# Notebook: a nanobody against a phosphopantetheine-binding protein from *Nocardia terpenica*

Target, a phosphopantetheine-binding protein (possibly one domain of a longer chain): MTAEPSPRQEPSAPSRSELLAMVADQLGRAPSELDPEANLLTEGLESLQMLRLVTRWRRSGLNVSFSVLAREQSVVAWERHLRAVAEESAS

Starting binder, a 120-residue nanobody: QVQLQESGGGLVQAGGSLRLSCAASGSISNLLVVGWYRQAPGKQRELVAHSILGDITNYADSVKGRFTISRDNAKNTVYLQMNSLKPEDTAVYYCNAYEWRSPTVLAQYWGQGTQVTVSS

Predicted complex (target, then binder):
Amino acid sequence: MTAEPSPRQEPSAPSRSELLAMVADQLGRAPSELDPEANLLTEGLESLQMLRLVTRWRRSGLNVSFSVLAREQSVVAWERHLRAVAEESAS
Amino acid sequence: QVQLQESGGGLVQAGGSLRLSCAASGSISNLLVVGWYRQAPGKQRELVAHSILGDITNYADSVKGRFTISRDNAKNTVYLQMNSLKPEDTAVYYCNAYEWRSPTVLAQYWGQGTQVTVSS
């Protein structure tokens, strides 16, 4: 059996479930209570919480665009953007 | 560097209105998030409203429908229109803004505050 690779230099986007957990934690809810398509602004996500997540992802090597996230505030839209920027970093 | 200065506070009767202003000494066009916090005596500072990218707004549940945040980029000023004021809105109101100084460094700016007192 081969060992799993060690991705020390490649930034990886959070999975759908990891992203739901991160956002739900900011909102003080269980991830199962959060609709991936719901508007996060309406769900009560504050701008500072969003800025902190963007900063965290940027520090992990993802070239996250705050403008893109701010204009489409849902877990589904954020997952799409994070995945796209992770693929760009790999090239 | 951005310096923020609030004005427009004062004493007002319950049900009344006030308009707060936050003048910036530098350009606000690069401030992605600008907003208002308030702090009542003995309480922690709490979010009132944020303006994101100039056209996205977020409000605390306690002020929705009564308060409106807006920006005037030409005047480098952010406003908070406060209607239907209640005694529980009594607090010092602070202007707040964020910008990235670099892709991974978030800068935060605060004004000195303006007192709003709502009497019954």
């Amino acid at each position: 059996m081969t060992a799993e690779p060690s991705p020390r230099q490649e930034p990886s986007a959070p999975s759908r479930s990891e992203l739901l957990a991160m956002v739900a934690d900011q909102l003080g809810r269980a991830p199962s209570e959060l609709d991936p398509e719901a508007n996060l602004l309406t769900e009560g996500l504050e701008s500072l919480q969003m800025l902190r997540l963007v900063t965290r992802w940027r520090r992990s090597g993802l070239n996250v665009s705050f403008s893109v996230l701010a204009r489409e505030q849902s877990v589904v839209a954020w997952e799409r953007h994070l995945r796209a920027v992770a693929e760009e970093s790999a090239s | 560097q951005v310096q923020l200065q609030e004005s427009g506070g004062g004493l007002v009767q319950a049900g009344g209105s006030l308009r707060l202003s936050c003048a910036a000494s530098g350009s606000i066009s690069n401030l992605l998030v600008v907003g208002w916090y308030r702090q009542a005596p003995g309480k922690q500072r709490e979010l009132v409203a944020h303006s994101i990218l100039g056209d996205i707004t977020n409000y605390a549940d306690s002020v929705k429908g009564r308060f409106t945040i807006s920006r005037d980029n030409a005047k480098n000023t952010v406003y908070l229109q406060m209607n239907s004021l209640k005694p529980e809105d009594t607090a010092v109101y602070y202007c707040n803004a964020y910008e990235w100084r670099s892709p991974t460094v978030l800068a935060q700016y605060w004004g000195q505050g303006t007192q709003v007192t709502v009497s019954s």

Both chains are numbered sequentially as shown, so the binder numbers do not follow an antibody numbering scheme. Every structure and every outcome here comes from a structure prediction model; nothing has been measured in an assay.

## The site

Proteins of this family are small helical carriers that hold their cargo on a flexible phosphopantetheine arm. The patch addressed here is mostly helical. Target residues L41, L48, L51, V54, F66 and A70 give it a greasy character, S47, S67 and T55 add small polar groups, and R52, R58, R59 and R71 make it strongly positive. Q73 sits in a loop at the edge.

The starting nanobody meets this patch with all three CDRs. In CDR1, L32 and V33 lie against F66, and V33 also reaches S47. In CDR2, H50 hydrogen-bonds to S47, I52 contacts F66, L53 contacts S67, D55 forms a salt bridge with R71, I56 covers A70 and R71, and N58 touches L41. In CDR3, Y98 and L106 meet L51, with Y98 also on L48. W100 spans L51, V54 and R58, while P103 and T104 hydrogen-bond through their backbones to R58 and R59.

Each mutant below carries one mutation on the incumbent, the best design so far. The starting nanobody is the first incumbent.

## D55S

D55 in CDR2 carries a negative charge and pairs with the target's R71 in a salt bridge. The mutation puts a short, neutral serine there.

Predicted binding is essentially unchanged, and the incumbent stays. S55 makes no lasting contact with the target, so the salt bridge is gone with nothing in its place. A likely reading is that the ion pair adds little overall, perhaps because both charges must give up water to form it.

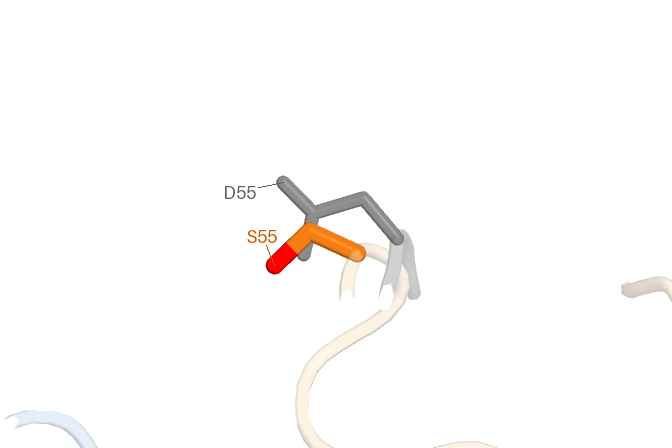
Close-up of D55S, with the old side chain in gray and the new one in orange; no target residue, which would be blue, is close enough to be drawn. Only one of the repeated predictions is pictured each time, with dashes for its possible hydrogen bonds; the description keeps to bonds found in a majority of the models.

## I56W

I56, also in CDR2, lays a medium-sized greasy side chain against A70 and the target's R71. Tryptophan keeps the greasy character but is far bulkier.

The mutant ranks worse in silico, and the incumbent is kept. The model cannot place the mutant's interface with confidence, so there are no reliable new contacts to read. Size is the plain suspect: the large ring system may not fit where isoleucine does.

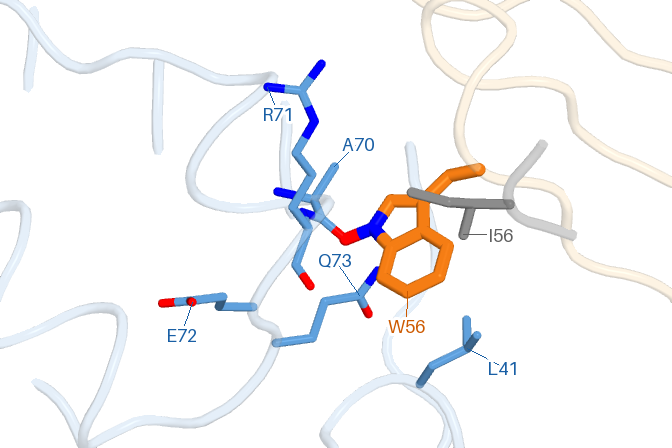
Close-up of I56W, with target residues L41, A70, R71, E72 and Q73.

## I56N

The same isoleucine, with the same contacts to A70 and R71, is now replaced by asparagine, which is smaller and polar.

Again the modelled interaction gets weaker, and the incumbent holds its place. No trustworthy arrangement emerges for N56 either. Here the probable cost is lost greasy contact, since an amide is a poor partner for A70. Taken with I56W, this suggests that the position wants a side chain both greasy and moderate in size.

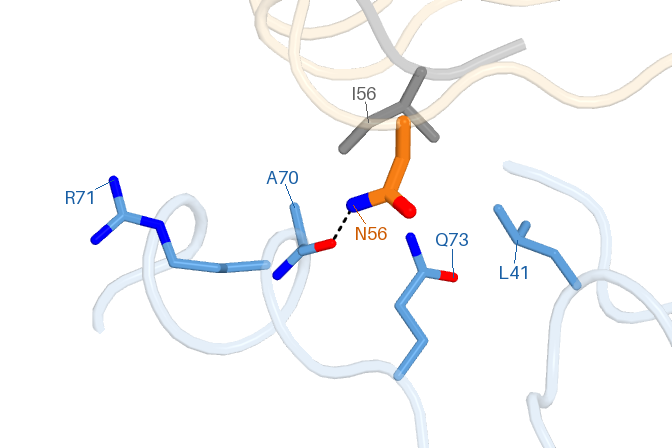
Close-up of I56N, with target residues L41, A70, R71 and Q73.

## W100E

W100 sits in CDR3 and covers L51, V54 and R58 of the target with a broad aromatic surface. Glutamate removes the ring and brings a negative charge close to an arginine, which could look attractive on paper.

The mutant underperforms the incumbent in silico and is not carried forward. The model does not settle on a dependable interface for it. The likely problem is that a charged group is poorly suited to L51 and V54, and any attraction to R58 does not make up for that.

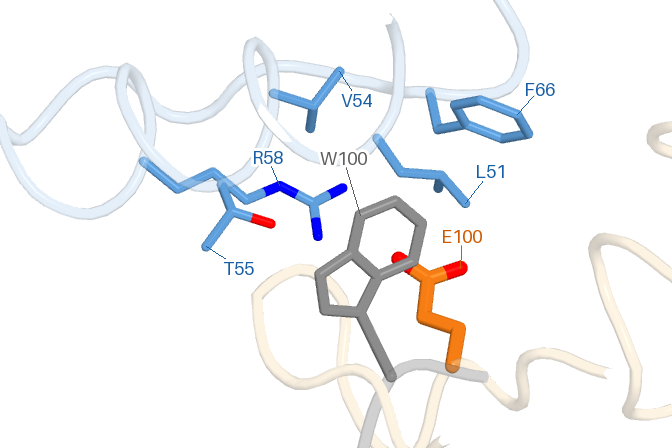
Close-up of W100E, laid onto the earlier design's pose, with target residues L51, V54, T55, R58 and F66.

## W100Q

Glutamine tests the same position without the charge. The residue being replaced is still W100, with its contacts to L51, V54 and R58.

Predicted binding is reduced here too, so the incumbent remains. As with glutamate, the predicted placement is too uncertain to list contacts. Since a neutral polar side chain also fails to match tryptophan, the loss probably has more to do with the missing greasy, aromatic surface than with charge alone.

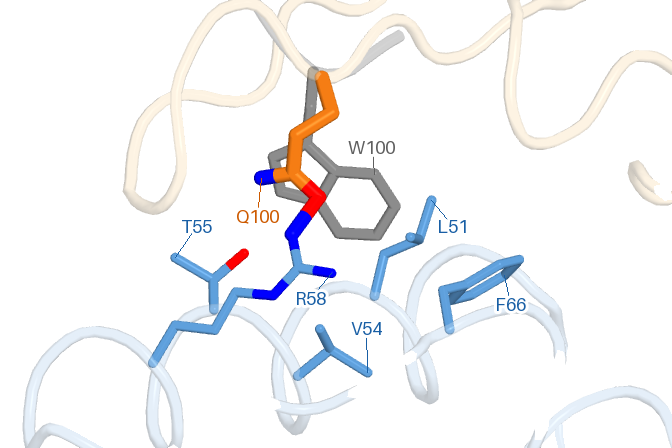
Close-up of W100Q, with target residues L51, V54, T55, R58 and F66.

## P103Q

P103 lies further along CDR3. Its one listed contact is a hydrogen bond from its backbone to the target's R58; the proline ring itself contributes none. Glutamine offers a longer, polar side chain.

The ranking is about level with the incumbent, which stays as it is. Q103 keeps the backbone hydrogen bond to R58 and adds no other contact. That fits the result: the part of the residue that does the work is the part the mutation leaves in place.

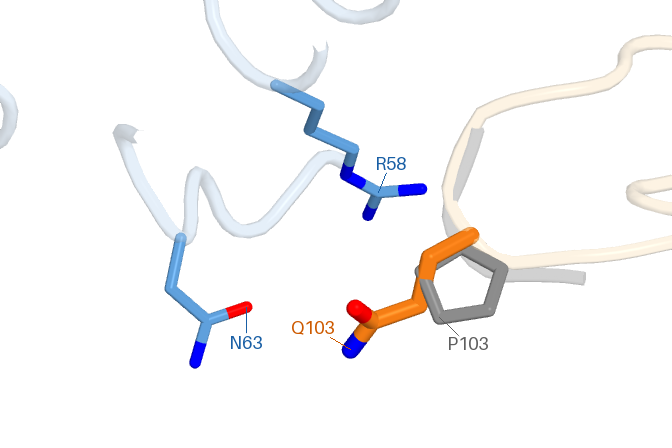
Close-up of P103Q, with target residues R58 and N63.

## P103N

Asparagine takes the same place. It is shorter than glutamine but can still hydrogen-bond through its side chain, and the contact at stake is again the backbone bond to R58.

No real change in predicted binding follows, and the incumbent is retained. N103 preserves the backbone bond and gains a second hydrogen bond to R58, this time from its side chain. The extra bond brings no visible benefit, possibly because it only replaces hydrogen bonds to water.

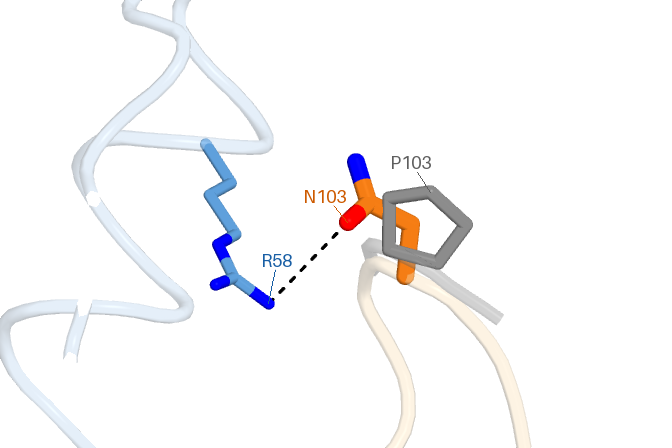
Close-up of P103N, with target residue R58.

## L32V

Attention moves to CDR1, where L32 rests on the target's F66. Valine is also greasy but one carbon shorter, so the mutation trims the side chain without changing its character.

Predicted binding is greatly improved, and L32V becomes part of the new incumbent. V32 still sits against F66, the same single contact as before, so the contact list does not explain a gain this large. The smaller side chain may simply fit better beside F66, but that is a guess.

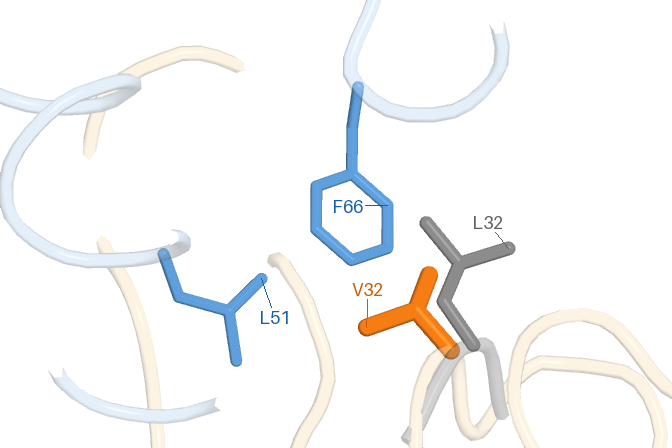
Close-up of L32V, with target residues L51 and F66.

## L53M

In the new incumbent, L53 of CDR2 touches both F66 and S67 of the target. Methionine is similarly greasy, but it is longer, unbranched and more flexible.

This mutant ranks worse, and the incumbent is unchanged. M53 holds no steady contact with the target, though nearby I52 picks up A70. The flexible chain probably pays a higher price for being pinned down than the compact leucine does, and the new I52 contact does not compensate.

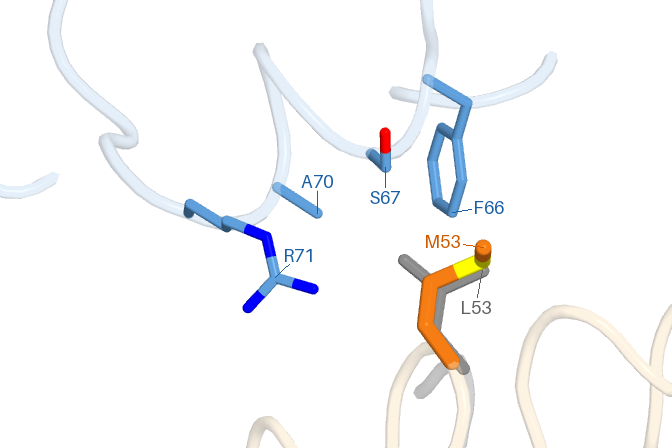
Close-up of L53M, with target residues F66, S67, A70 and R71.

## P103Y

Back in CDR3, P103 still offers only its backbone hydrogen bond to R58. Tyrosine is the largest replacement tried here, with an aromatic ring and a hydroxyl that could reach further across the target.

It performs on a par with the incumbent, which therefore stays. The contact list, by contrast, grows: Y103 keeps the backbone bond, lies against R58, and its side chain hydrogen-bonds to N63 and to the backbone of V64. The contacts do not say why this adds nothing. One possibility is that holding a large side chain in place costs about as much as its new contacts return.

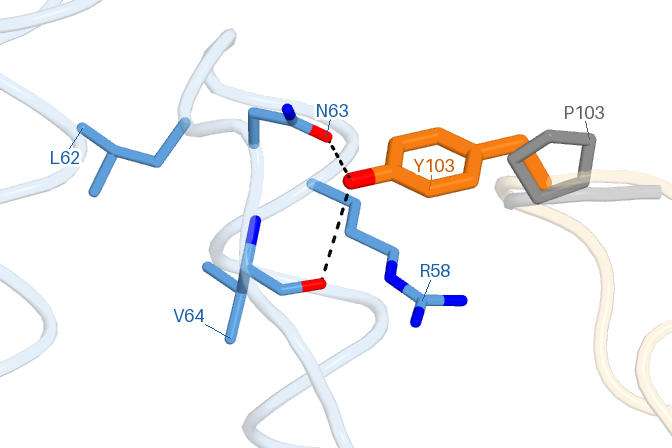
Close-up of P103Y, with target residues R58, L62, N63 and V64.

## T104D

T104, next along CDR3, touches R58 and R59 and hydrogen-bonds to R59 through its backbone. Aspartate is close in size and brings a negative charge to a pair of arginines.

Despite that apparent charge match, the modelled interaction gets weaker, and the incumbent is kept. D104 still lies against R59, but its contact with R58 and the backbone hydrogen bond are gone, and no salt bridge appears. The lost contacts probably outweigh any general attraction between opposite charges.

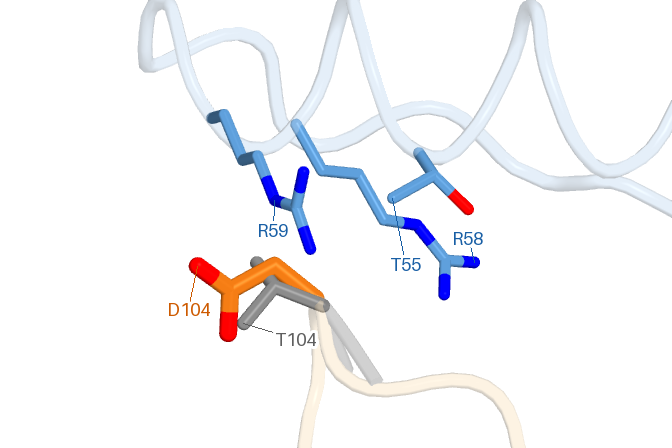
Close-up of T104D, with target residues T55, R58 and R59.

## W100F

In the current incumbent, W100 covers L51, V54, T55 and R58. Phenylalanine keeps an aromatic ring but gives up much of tryptophan's bulk.

The mutant outperforms the incumbent in silico and replaces it. F100 keeps L51, V54 and T55, lets go of R58, and gains F66. The smaller ring may fit more easily among these mostly greasy neighbours, trading an arginine contact for one with another aromatic residue.

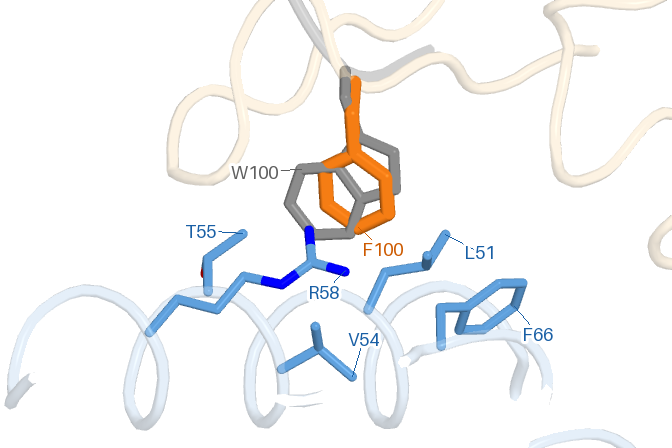
Close-up of W100F, with target residues L51, V54, T55, R58 and F66.

## F100L

The incumbent now has F100 against L51, V54, T55 and F66. Leucine stays greasy but loses the aromatic ring, so this mutation asks whether greasiness alone is enough.

Predicted binding falls sharply, and the incumbent stands. L100 makes only glancing contact with L51, T55 and R58, and V54 and F66 drop away. V32 gains a contact with L51, which does not rescue the design. The position appears to need the breadth of a ring as well as a greasy surface.

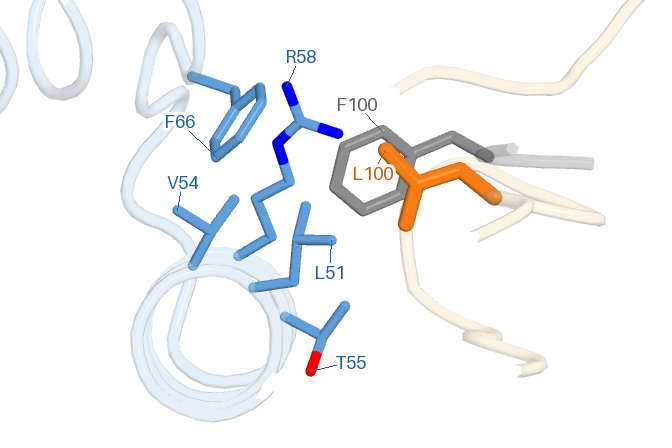
Close-up of F100L, with target residues L51, V54, T55, R58 and F66.

## F100Q

Glutamine returns to position 100, this time replacing phenylalanine and its contacts with L51, V54, T55 and F66.

The mutant ranks far worse, so F100 remains in the incumbent. The model offers no dependable interface, as it did not when glutamine replaced tryptophan. A polar, non-aromatic side chain is likely a poor match for this greasy part of the target.

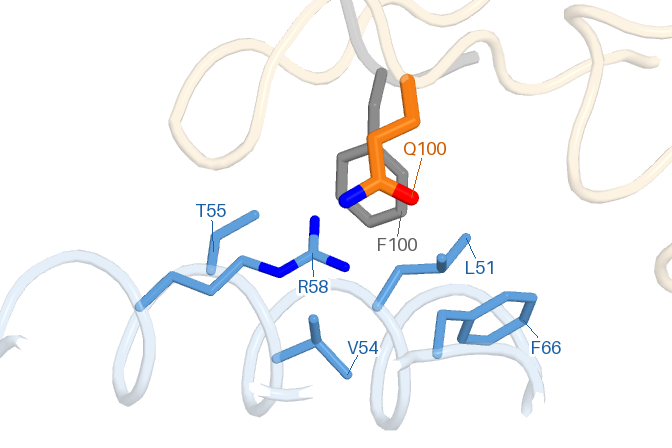
Close-up of F100Q, laid onto the earlier design's pose, with target residues L51, V54, T55, R58 and F66.

## V33N

V33 of CDR1 contacts S47 and F66 on the target. Asparagine is somewhat similar in size but polar, which might seem to suit the serine while suiting the phenylalanine less.

In silico the loss is large, and the incumbent is left as it was. No reliable placement is found for N33. The simplest inference is that an amide is costly to bury beside F66.

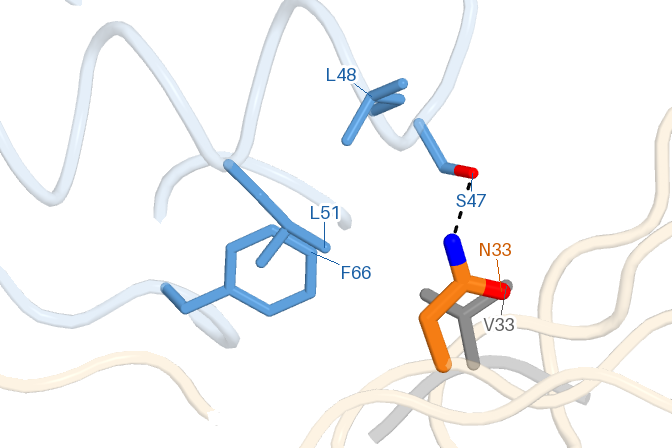
Close-up of V33N, with target residues S47, L48, L51 and F66.

## N58M

N58, at the far end of the CDR2 contacts, touches the target's L41. Methionine is longer and greasy, so on character alone it might seem a better partner for a leucine.

The prediction goes strongly the other way: the mutant ranks far below the incumbent, which is retained. Its interface cannot be placed with confidence, so the contacts do not explain the drop. The added length may be hard to fit, but this remains open.

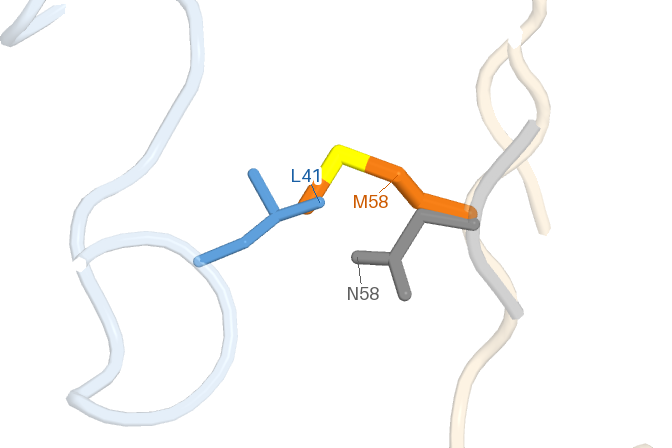
Close-up of N58M, laid onto the earlier design's pose, with target residue L41.

## V33T

Threonine gives position 33 a gentler test. It has nearly the shape of valine but carries a hydroxyl in place of one methyl group. The contacts at stake are again S47 and F66.

Predicted binding is reduced, and the incumbent keeps V33. T33 stays on S47 but loses F66, while V32 gains L51. Because shape barely changes, the added polarity is the likely cause, which agrees with the result for asparagine.

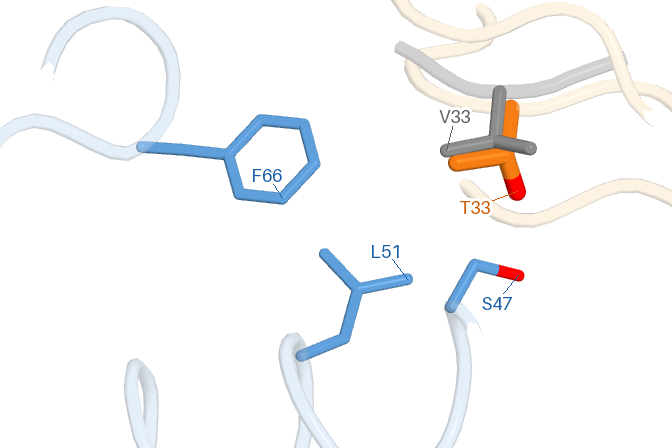
Close-up of V33T, with target residues S47, L51 and F66.

## L106I

L106, late in CDR3, touches L51 of the target. Isoleucine has the same atoms arranged differently, with the branch closer to the backbone.

The modelled interaction gets stronger, and the mutant becomes the incumbent. I106 keeps L51 and adds R52 and T55. Since size and greasiness are equal, the shift in shape probably accounts for the wider contact.

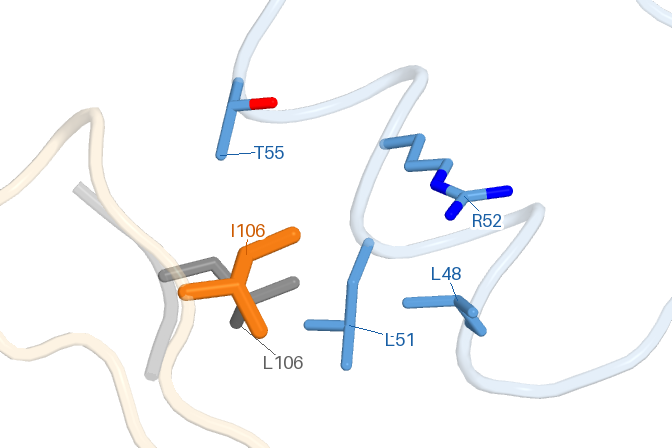
Close-up of L106I, with target residues L48, L51, R52 and T55.

## I106T

Threonine now replaces I106, which covers L51, R52 and T55. It is branched at the same point but is smaller and more polar.

Predicted binding is much reduced, and the incumbent stays. T106 retains only L51, and F100 also loses its contact with R58. Branching near the backbone is evidently not sufficient; the greasy bulk of isoleucine seems to matter as well.

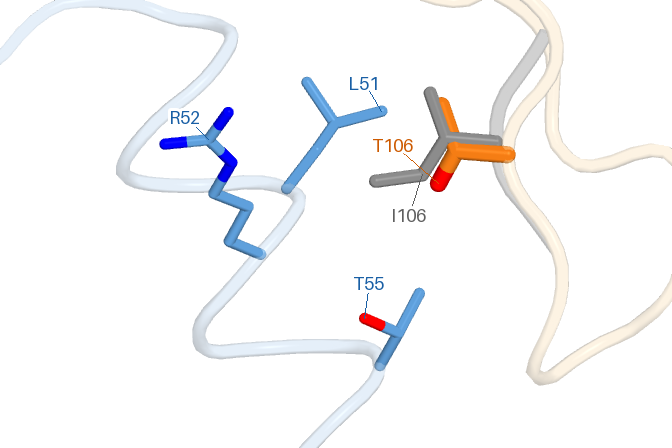
Close-up of I106T, with target residues L51, R52 and T55.

## The final design

The last incumbent is the overall best. It differs from the starting nanobody by L32V, W100F and L106I, and its predicted binding ranks far better than the start, with a confidently modelled interface.

Final binder: QVQLQESGGGLVQAGGSLRLSCAASGSISNLVVVGWYRQAPGKQRELVAHSILGDITNYADSVKGRFTISRDNAKNTVYLQMNSLKPEDTAVYYCNAYEFRSPTVIAQYWGQGTQVTVSS

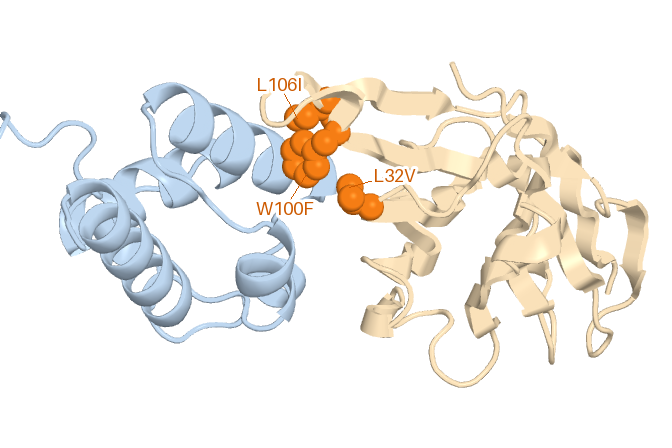
The whole final complex, with the target in pale blue, the binder in pale orange and the side chains that differ from the start as orange spheres.

## What this target wants from a binder

The predictions favor a greasy, well-shaped core surrounded by a few polar contacts. At its centre is position 100, set against L51, V54, T55, R58 and F66. It wants an aromatic side chain: phenylalanine ranks above tryptophan, while leucine, glutamine and glutamate all fall short. Position 106 favors isoleucine over leucine, and threonine is much worse, so both shape and greasiness seem to count.

In CDR1, position 33 favors valine against S47 and F66, and even the small step to threonine costs predicted binding. Position 32 favors valine over leucine, although the contacts do not show why. In CDR2, isoleucine at 56 outranks both a bulkier and a polar replacement, leucine at 53 outranks methionine, and asparagine at 58 is far better than methionine, for reasons that stay unclear.

Around the arginines, adding negative charge is not a dependable route. T104 does better than aspartate beside R58 and R59, and D55 can lose its salt bridge to R71 with little effect. Position 103 works through its backbone bond to R58 and tolerates proline, glutamine, asparagine and tyrosine alike, which leaves it free for other design needs. H50, I52 and Y98 also touch the target, but no mutation tests them, so their importance is unknown.

The predictions therefore advise against polar side chains at positions 33, 56, 100 and 106, and against judging a mutation by its number of contacts: P103Y gains several without ranking better, while L32V gains none and ranks far better.